User: The target is a gammaproteobacterial diguanylate cyclase/phosphodiesterase: MLKIDRTFVQDLPDDENDKAIVAAIIAMAHELKLKVVAEGIESLEQESFLKEHGCEMGQGYLYSKPLPNNKFIELLKWPDNIVPFKRPS
The starting antibody Fv, numbered sequentially along each chain: VH: EVQLQQSGAEVVRSGASVKLSCTASGFTLTDFRIHWVKQRPEKGLEWIGWIGRRGRTKYVPKFQGKATMTADTSSNTAYLQLSSLTSEDTAVYYCNAKNKSDDGLIDYWGQGTLVTVSA VL: DIVMTQSQKFMSTSVGDRVSITCKASQNIRYLVAWYQQKPGQSPKLMIYSAAVRDTGVPDRFTGSGSGTDFTLTISNMQSEDLADYFCQQIILTPKTFGAGTKLELK

Structure prediction before any mutation:
Amino acid sequence: MLKIDRTFVQDLPDDENDKAIVAAIIAMAHELKLKVVAEGIESLEQESFLKEHGCEMGQGYLYSKPLPNNKFIELLKWPDNIVPFKRPS
Amino acid sequence: EVQLQQSGAEVVRSGASVKLSCTASGFTLTDFRIHWVKQRPEKGLEWIGWIGRRGRTKYVPKFQGKATMTADTSSNTAYLQLSSLTSEDTAVYYCNAKNKSDDGLIDYWGQGTLVTVSA
Amino acid sequence: DIVMTQSQKFMSTSVGDRVSITCKASQNIRYLVAWYQQKPGQSPKLMIYSAAVRDTGVPDRFTGSGSGTDFTLTISNMQSEDLADYFCQQIILTPKTFGAGTKLELK
Repeated sequence: MLKIDRTFVQDLPDDENDKAIVAAIIAMAHELKLKVVAEGIESLEQESFLKEHGCEMGQGYLYSKPLPNNKFIELLKWPDNIVPFKRPS
Repeated sequence: EVQLQQSGAEVVRSGASVKLSCTASGFTLTDFRIHWVKQRPEKGLEWIGWIGRRGRTKYVPKFQGKATMTADTSSNTAYLQLSSLTSEDTAVYYCNAKNKSDDGLIDYWGQGTLVTVSA
Repeated sequence: DIVMTQSQKFMSTSVGDRVSITCKASQNIRYLVAWYQQKPGQSPKLMIYSAAVRDTGVPDRFTGSGSGTDFTLTISNMQSEDLADYFCQQIILTPKTFGAGTKLELK
């Protein structure tokens, strides 16, 4: 499994460099028969771009239910939910 | 000390242009996404757009052609240029630097710049 | 564009009261709402993000709740320094729209 770091996702879809890097990472991963998880997804525009380019899974604030107490969350430490993307047929 | 210092109030004629500045101290501007927000008492807060860490921009459609966002890394300063000014452009304009850390959201605001458009 | 509606423009309150400010989104924004406080002559200050997460240094009396389309900012044990305008903002889609605000005033 190959992860796309949140620093490449933050400015999607508007940053042409990030778009090119993300597309290249996905293409390389698929040639190696690896699935791709994108991190730090916080908007529907980011999600749509990643789905359109064949990314299989995502995680970030877009999907996570927040807990009210950040210090308590850190003590219990629970990763963001990884969400499989639904692809059209 | 972390600060976003905005340029001083402007009084400009209808039809003219103005360029507002927002200078970062205590952090590197290009580590942040810089948002611009317009505030009028009767219209509240309006999001204009953002300039990304590599200089790419996103604008709300109504501000396309009205607003131009740029950044100068050597002076650690973001700019908002407003063109073809009308009375509807009279407002306070804020810059807002956003990034994420391990401990949550980083959210710095400038003090705002009043632009007044005269006839 | 996603419309954020704060139905109460003004709210009268007293020190020690429990105050609830509501915000309704025109479509499902999951948990992607922020709440801002603004005092006269000052810039907005982030209080709550992701519907319920307090920003660093925000007192425990500030609580955010809700999901989907209906969101609430609650101030328990209201203090005089809490008198301000309060705005919600959705961050799920551009343009990142704000509510019109709710001004808390002393009775």

Model: All structures and changes in binding here are predictions, not measurements.

User: The first variant substitutes K to R at heavy-chain position 100 and R to T at light-chain position 30. K100 salt-bridges target E42 and contacts Y61; R30 rests against target L62. Does binding increase, decrease or hold?

Model: Predicted binding decreases, so the starting design remains the baseline. No reliable bound structure emerges, and either substitution could be responsible.

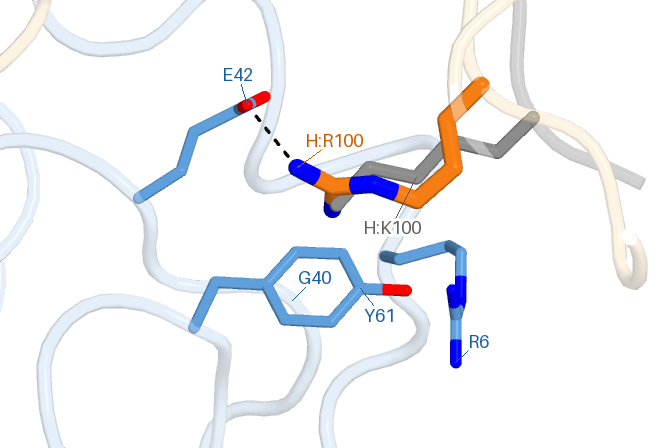
Heavy-chain K to R at position 100, old side chain gray and new orange, with target R6, E42 and Y61 in blue. Only one of the repeated predictions is pictured each time, with dashes for its possible hydrogen bonds; the description keeps to bonds found in a majority of the models.

User: Take R to V at heavy-chain 53 with A to F at light-chain 52. R53 hydrogen-bonds to target Q10 and the T7 backbone; A52 has no steady contact. Stronger or weaker?

Model: Weaker, by prediction, with uncertain placement. Valine cannot make arginine's side-chain hydrogen bonds, though the phenylalanine may also matter.

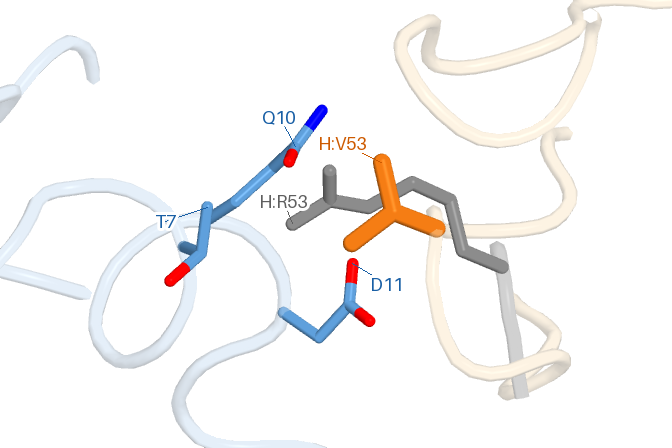
Heavy-chain R to V at position 53, with target T7, Q10 and D11.

User: Imagine only R to S at light-chain 30, the residue against target L62. How does affinity compare?

Model: Predicted affinity is lower. There is no dependable structure, but this isolated substitution suggests that arginine's reach or charge matters here.

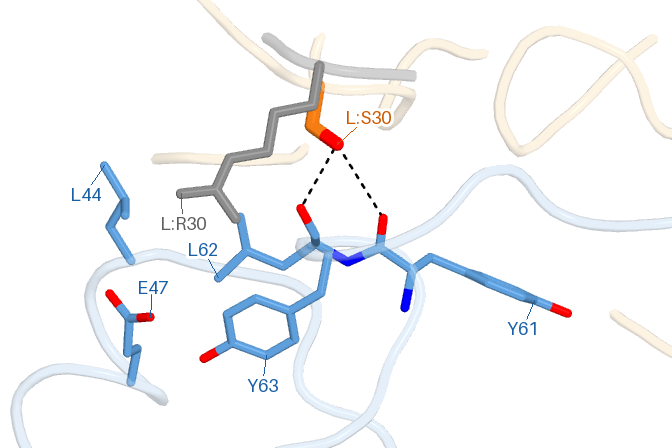
Light-chain R to S at position 30, with target E47 and L62.

User: What would you expect from W to I at heavy-chain 50 with L to R at light-chain 32? W50 contacts target D11 and D14; L32 contacts target Y61 and L62.

Model: Expect stronger binding; this becomes the baseline. I50 makes no steady contact, while R32 keeps both of leucine's contacts and hydrogen-bonds to the target E42 backbone. Arginine's greasy stem and polar tip plausibly suit this mixed surface, though neither substitution is isolated.

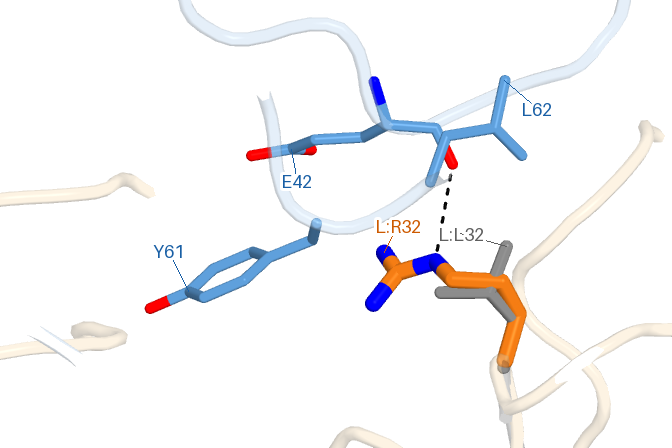
Light-chain L to R at position 32, with target E42, Y61 and L62.

User: Next come K to Q at heavy-chain 100 and I to W at light-chain 92. K100 contacts target Y61; I92 lies against target L44 and L62, with a backbone hydrogen bond to L44. Which way does binding move?

Model: Sharply downward in the prediction, with no trustworthy placement. Tryptophan may be too bulky between the leucines, or the lost charge may matter.

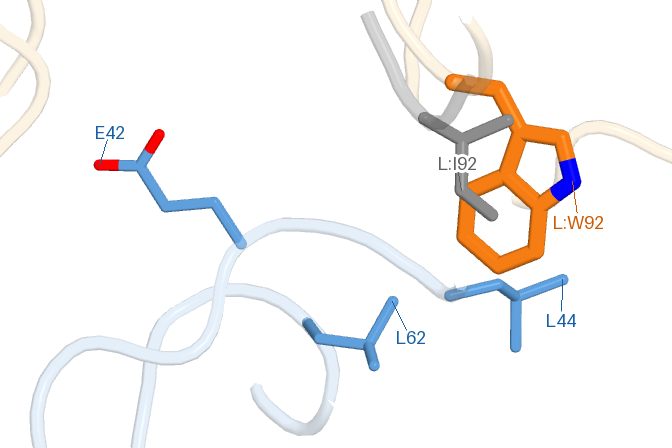
Light-chain I to W at position 92, with target L44 and L62.

User: Does D to E at heavy-chain 102, with A to T at light-chain 51, strengthen or weaken binding? D102 salt-bridges target R6; A51 grazes target P66.

Model: Neither; predicted binding stays about the same, and the baseline stands. E102 only brushes R6, and T51 has no steady contact. Small gains, including light-chain S50 against target Y61, may compensate.

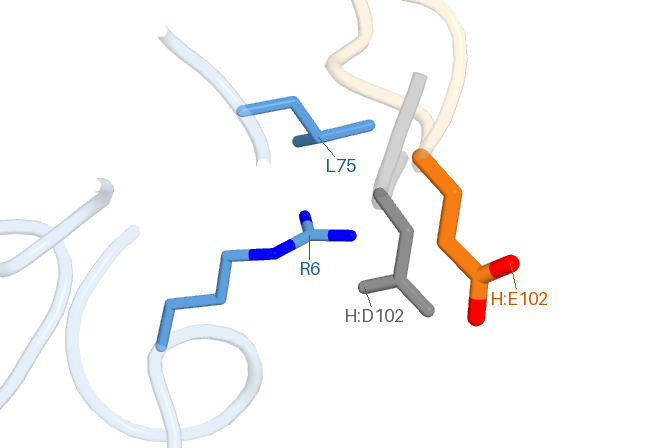
Heavy-chain D to E at position 102, with target R6 and L75.

User: Classify R to Y at heavy-chain 33 with L to T at light-chain 93. R33 salt-bridges target D11 and hydrogen-bonds to the Q10 backbone; L93 contacts target L44 and E45.

Model: Predicted binding decreases, and the arrangement is unresolved. Tyrosine cannot form the salt bridge and threonine offers less hydrophobic surface; either could be costly.

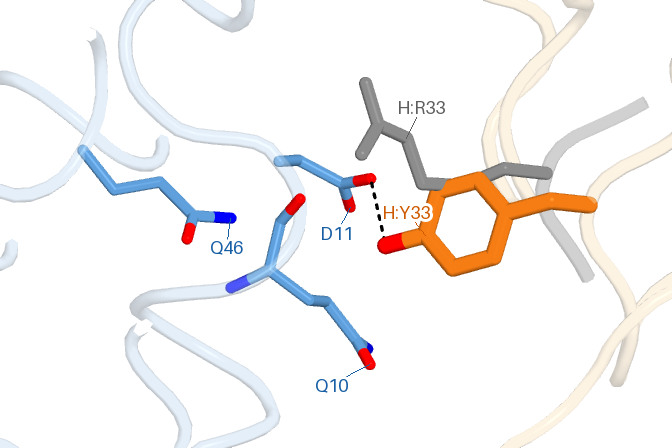
Heavy-chain R to Y at position 33, with target Q10 and D11.

User: Consider light-chain R to G at 30 and Y to L at 31. R30 contacts target L62, and Y31 contacts target K65 and P66. Stronger or weaker?

Model: Much weaker, as modelled, with no convincing complex. This fits the earlier cost of losing R30, although leucine's share is unknown.

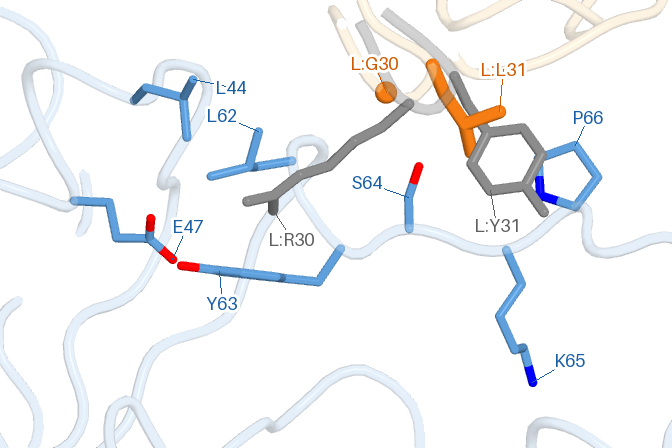
Light-chain R to G at 30 and Y to L at 31, with target L62, K65 and P66.

User: How does affinity compare with light-chain Y to M at 31 and Y to L at 49? Y31 lies against target K65 and P66; framework residue Y49 skims target Y61.

Model: Predicted affinity is comparable, leaving the baseline unchanged. The antibody shifts: M31 contacts P66, L49 still skims Y61, and heavy-chain D102 loses its bridge to target R6. Neither ring appears essential.

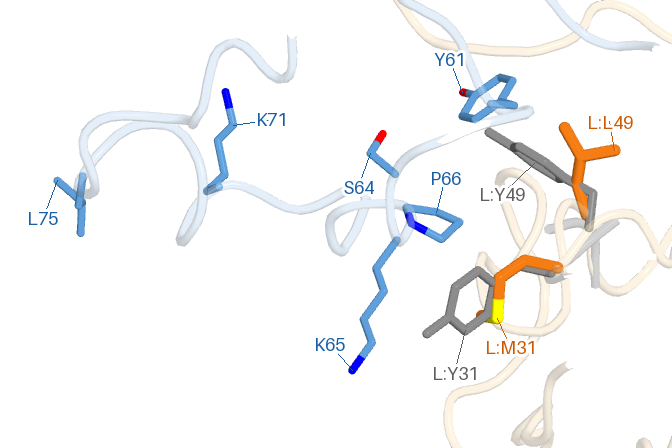
Light-chain Y to M at 31 and Y to L at 49, with target Y61, K65 and P66.

User: What about light-chain Y to P at 31 and R to Y at 54? Y31 touches target K65 and P66; R54 touches target N69.

Model: Expect roughly unchanged binding, so neither is kept. The antibody repositions, with P31 against target S64 and Y54 lacking steady contact. New interactions, including a hydrogen bond from light-chain Y49 to target E42, may offset the losses.

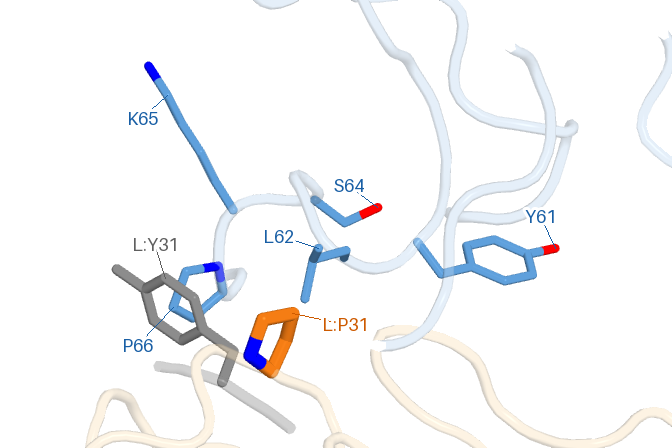
Light-chain Y to P at position 31, with target S64, K65 and P66.

User: Which direction does binding move with R to V at heavy-chain 56? R56 lies along target D14, D15 and E16.

Model: Upward, in the prediction, making this the baseline. V56 still contacts D14 and D15. Arginine forms no salt bridge here in the previous baseline, so a compact side chain may provide contact at less cost in flexibility. The contacts alone don't explain the gain, since heavy-chain R53 and D102 lose bonds to target Q10 and R6, respectively.

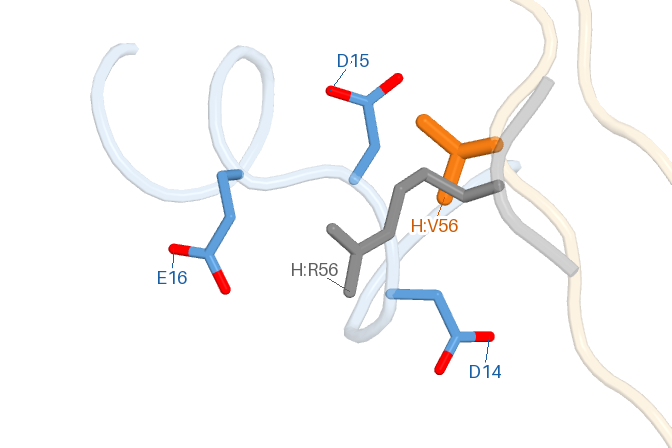
Heavy-chain R to V at position 56, with target D14, D15 and E16.

User: Do heavy-chain K to Y at 100 and S to T at 101 strengthen or weaken binding? K100 now contacts target Y61, salt-bridges D80 and bonds through its backbone to R6; S101 has no steady contact.

Model: They are predicted to strengthen it, and both join the baseline. Y100 lies against target E42 and Y61, while the backbones of heavy-chain T101 and G104 hydrogen-bond to Y61. The loop seems to fit that tyrosine better, though the credit cannot be divided.

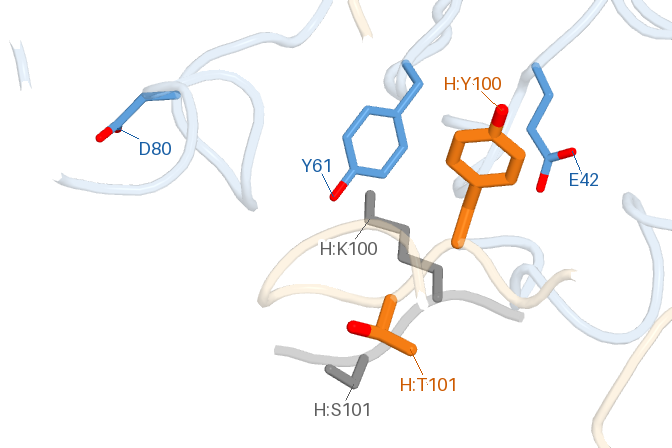
Heavy-chain K to Y at 100 and S to T at 101, with target E42, Y61 and D80.

User: Classify heavy-chain R to K at 33 with T to S at 101. R33 engages target Q10 and D11; T101's backbone bonds to target Y61.

Model: Predicted binding decreases. S101 keeps its bond and K33 holds Q10, but the D11 salt bridge disappears, as do heavy-chain R53's bridge to target D18 and K58's to D14. Lysine may not reproduce arginine's geometry.

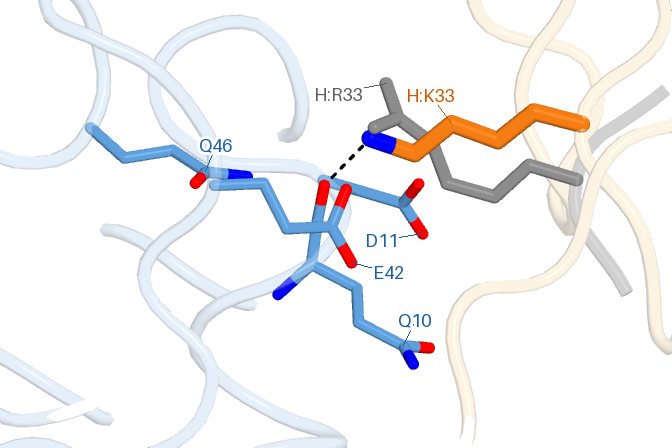
Heavy-chain R to K at position 33, with target Q10, D11 and E42.

User: Now pair R to K at heavy-chain 33 with Y to I at light-chain 31, replacing the residues against target Q10 and D11, and K65 and P66, respectively. Stronger or weaker?

Model: The prediction is weaker. I31 contacts target S64. K33 touches D11 without a salt bridge, and heavy-chain R53 again loses target D18. The repetition points toward lysine, without isolating it.

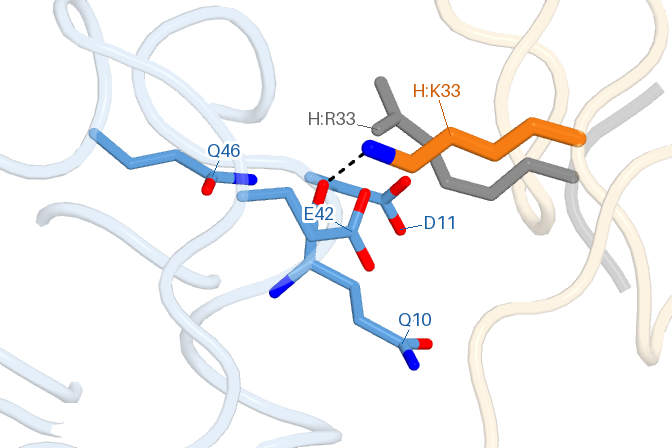
Heavy-chain R to K at position 33, with target Q10, D11 and Q46.

User: Imagine only G to E at heavy-chain 52, where glycine just brushes target D11. How does affinity compare?

Model: Predicted affinity is far lower. E52 sits close to target D11 and D14, and heavy-chain R33 leaves Q10 and D11 for target E42. Charge repulsion and crowding are likely causes.

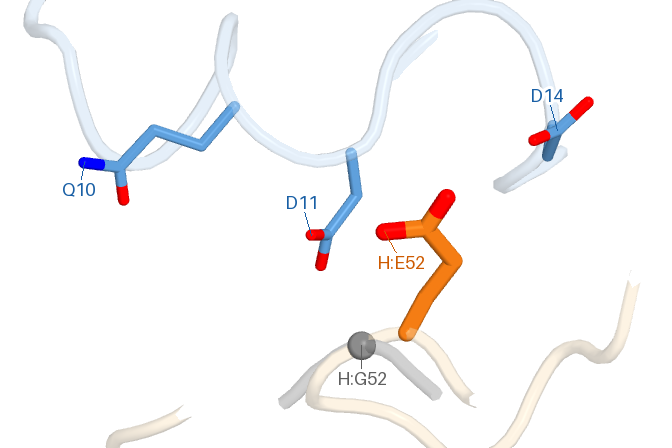
Heavy-chain G to E at position 52, with target Q10, D11 and D14.

User: What would you expect from light-chain Y to D at 31 and I to F at 92? Y31 contacts target K65 and P66; I92 contacts target L44 and L62.

Model: Expect much weaker binding. F92 retains isoleucine's contacts, but D31 only grazes target Y61, L62 and K65, and light-chain R32 loses its bond to the target E42 backbone. Aspartate may suit this surface poorly, or phenylalanine may disturb the fit.

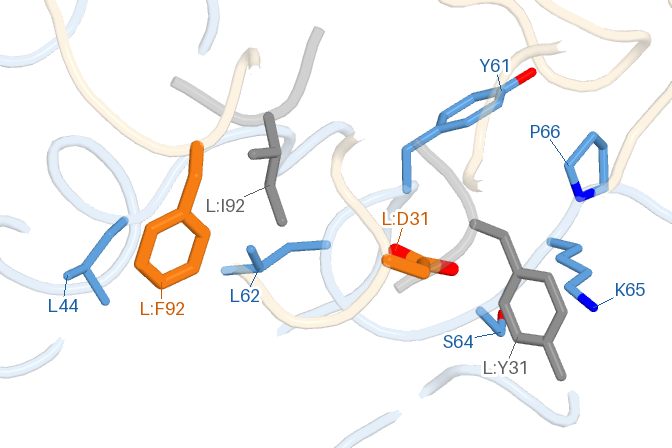
Light-chain Y to D at 31 and I to F at 92, with target L44, L62, K65 and P66.

User: Which way does binding move with G to V at heavy-chain 104, whose backbone hydrogen-bonds to target Y61?

Model: Steeply downward, as computed. That bond survives and heavy-chain D103 adds another to Y61, so the contacts don't explain it. The loop may need glycine's small size or backbone freedom.

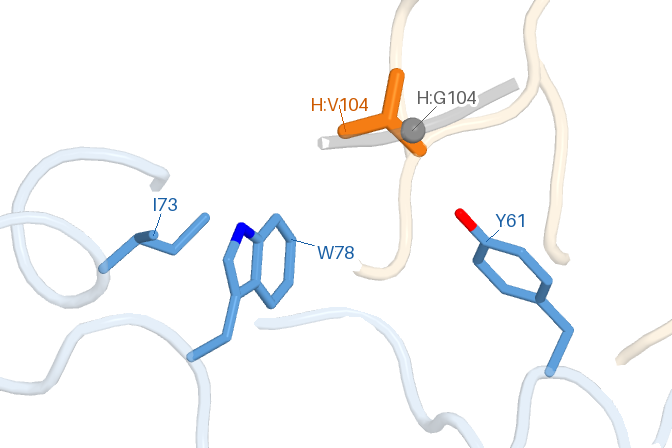
Heavy-chain G to V at position 104, with target Y61, I73 and W78.

User: Which design is best overall?

Model: The one combining heavy-chain W to I at 50, R to V at 56, K to Y at 100 and S to T at 101 with light-chain L to R at 32. It is predicted to bind far better than the start, with moderate confidence in its interface.

Its sequence is: VH: EVQLQQSGAEVVRSGASVKLSCTASGFTLTDFRIHWVKQRPEKGLEWIGIIGRRGVTKYVPKFQGKATMTADTSSNTAYLQLSSLTSEDTAVYYCNAKNYTDDGLIDYWGQGTLVTVSA VL: DIVMTQSQKFMSTSVGDRVSITCKASQNIRYRVAWYQQKPGQSPKLMIYSAAVRDTGVPDRFTGSGSGTDFTLTISNMQSEDLADYFCQQIILTPKTFGAGTKLELK

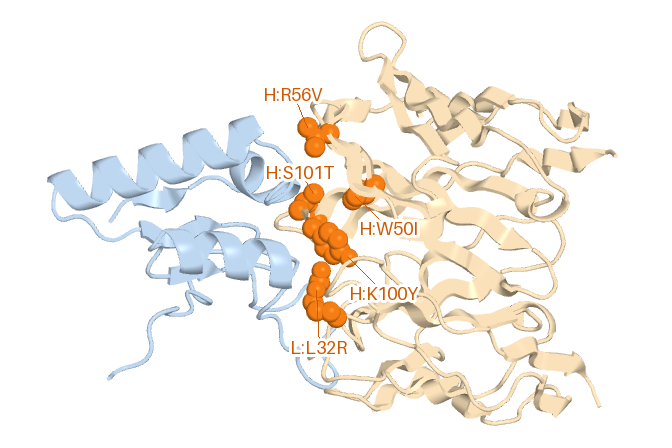
The final complex, with the target pale blue, the binder pale orange and substituted side chains as orange spheres.

User: What does this target want from a binder?

Model: The predictions favor positive charges facing target D11, D14, D15 and D18, supplied by heavy-chain R33, R53, R54 and K58, with a compact valine at 56. Around target Y61, they favor heavy-chain Y100 with T101, and backbone hydrogen bonds from that loop.

On the light chain, they favor long arginines at 30 and 32, which rest against target L62 while reaching E47 and the E42 backbone, respectively. Light-chain I92 and L93 cover target L44, and T94 hydrogen-bonds to target E45. Light-chain 31 tolerates methionine or proline in the pairings tried.

The clearest things to avoid are glutamate replacing heavy-chain G52, valine replacing heavy-chain G104, and a short side chain at light-chain 30. Replacing heavy-chain R33 or putting an aromatic at light-chain 92 also looks unfavorable, though that evidence comes only from paired substitutions.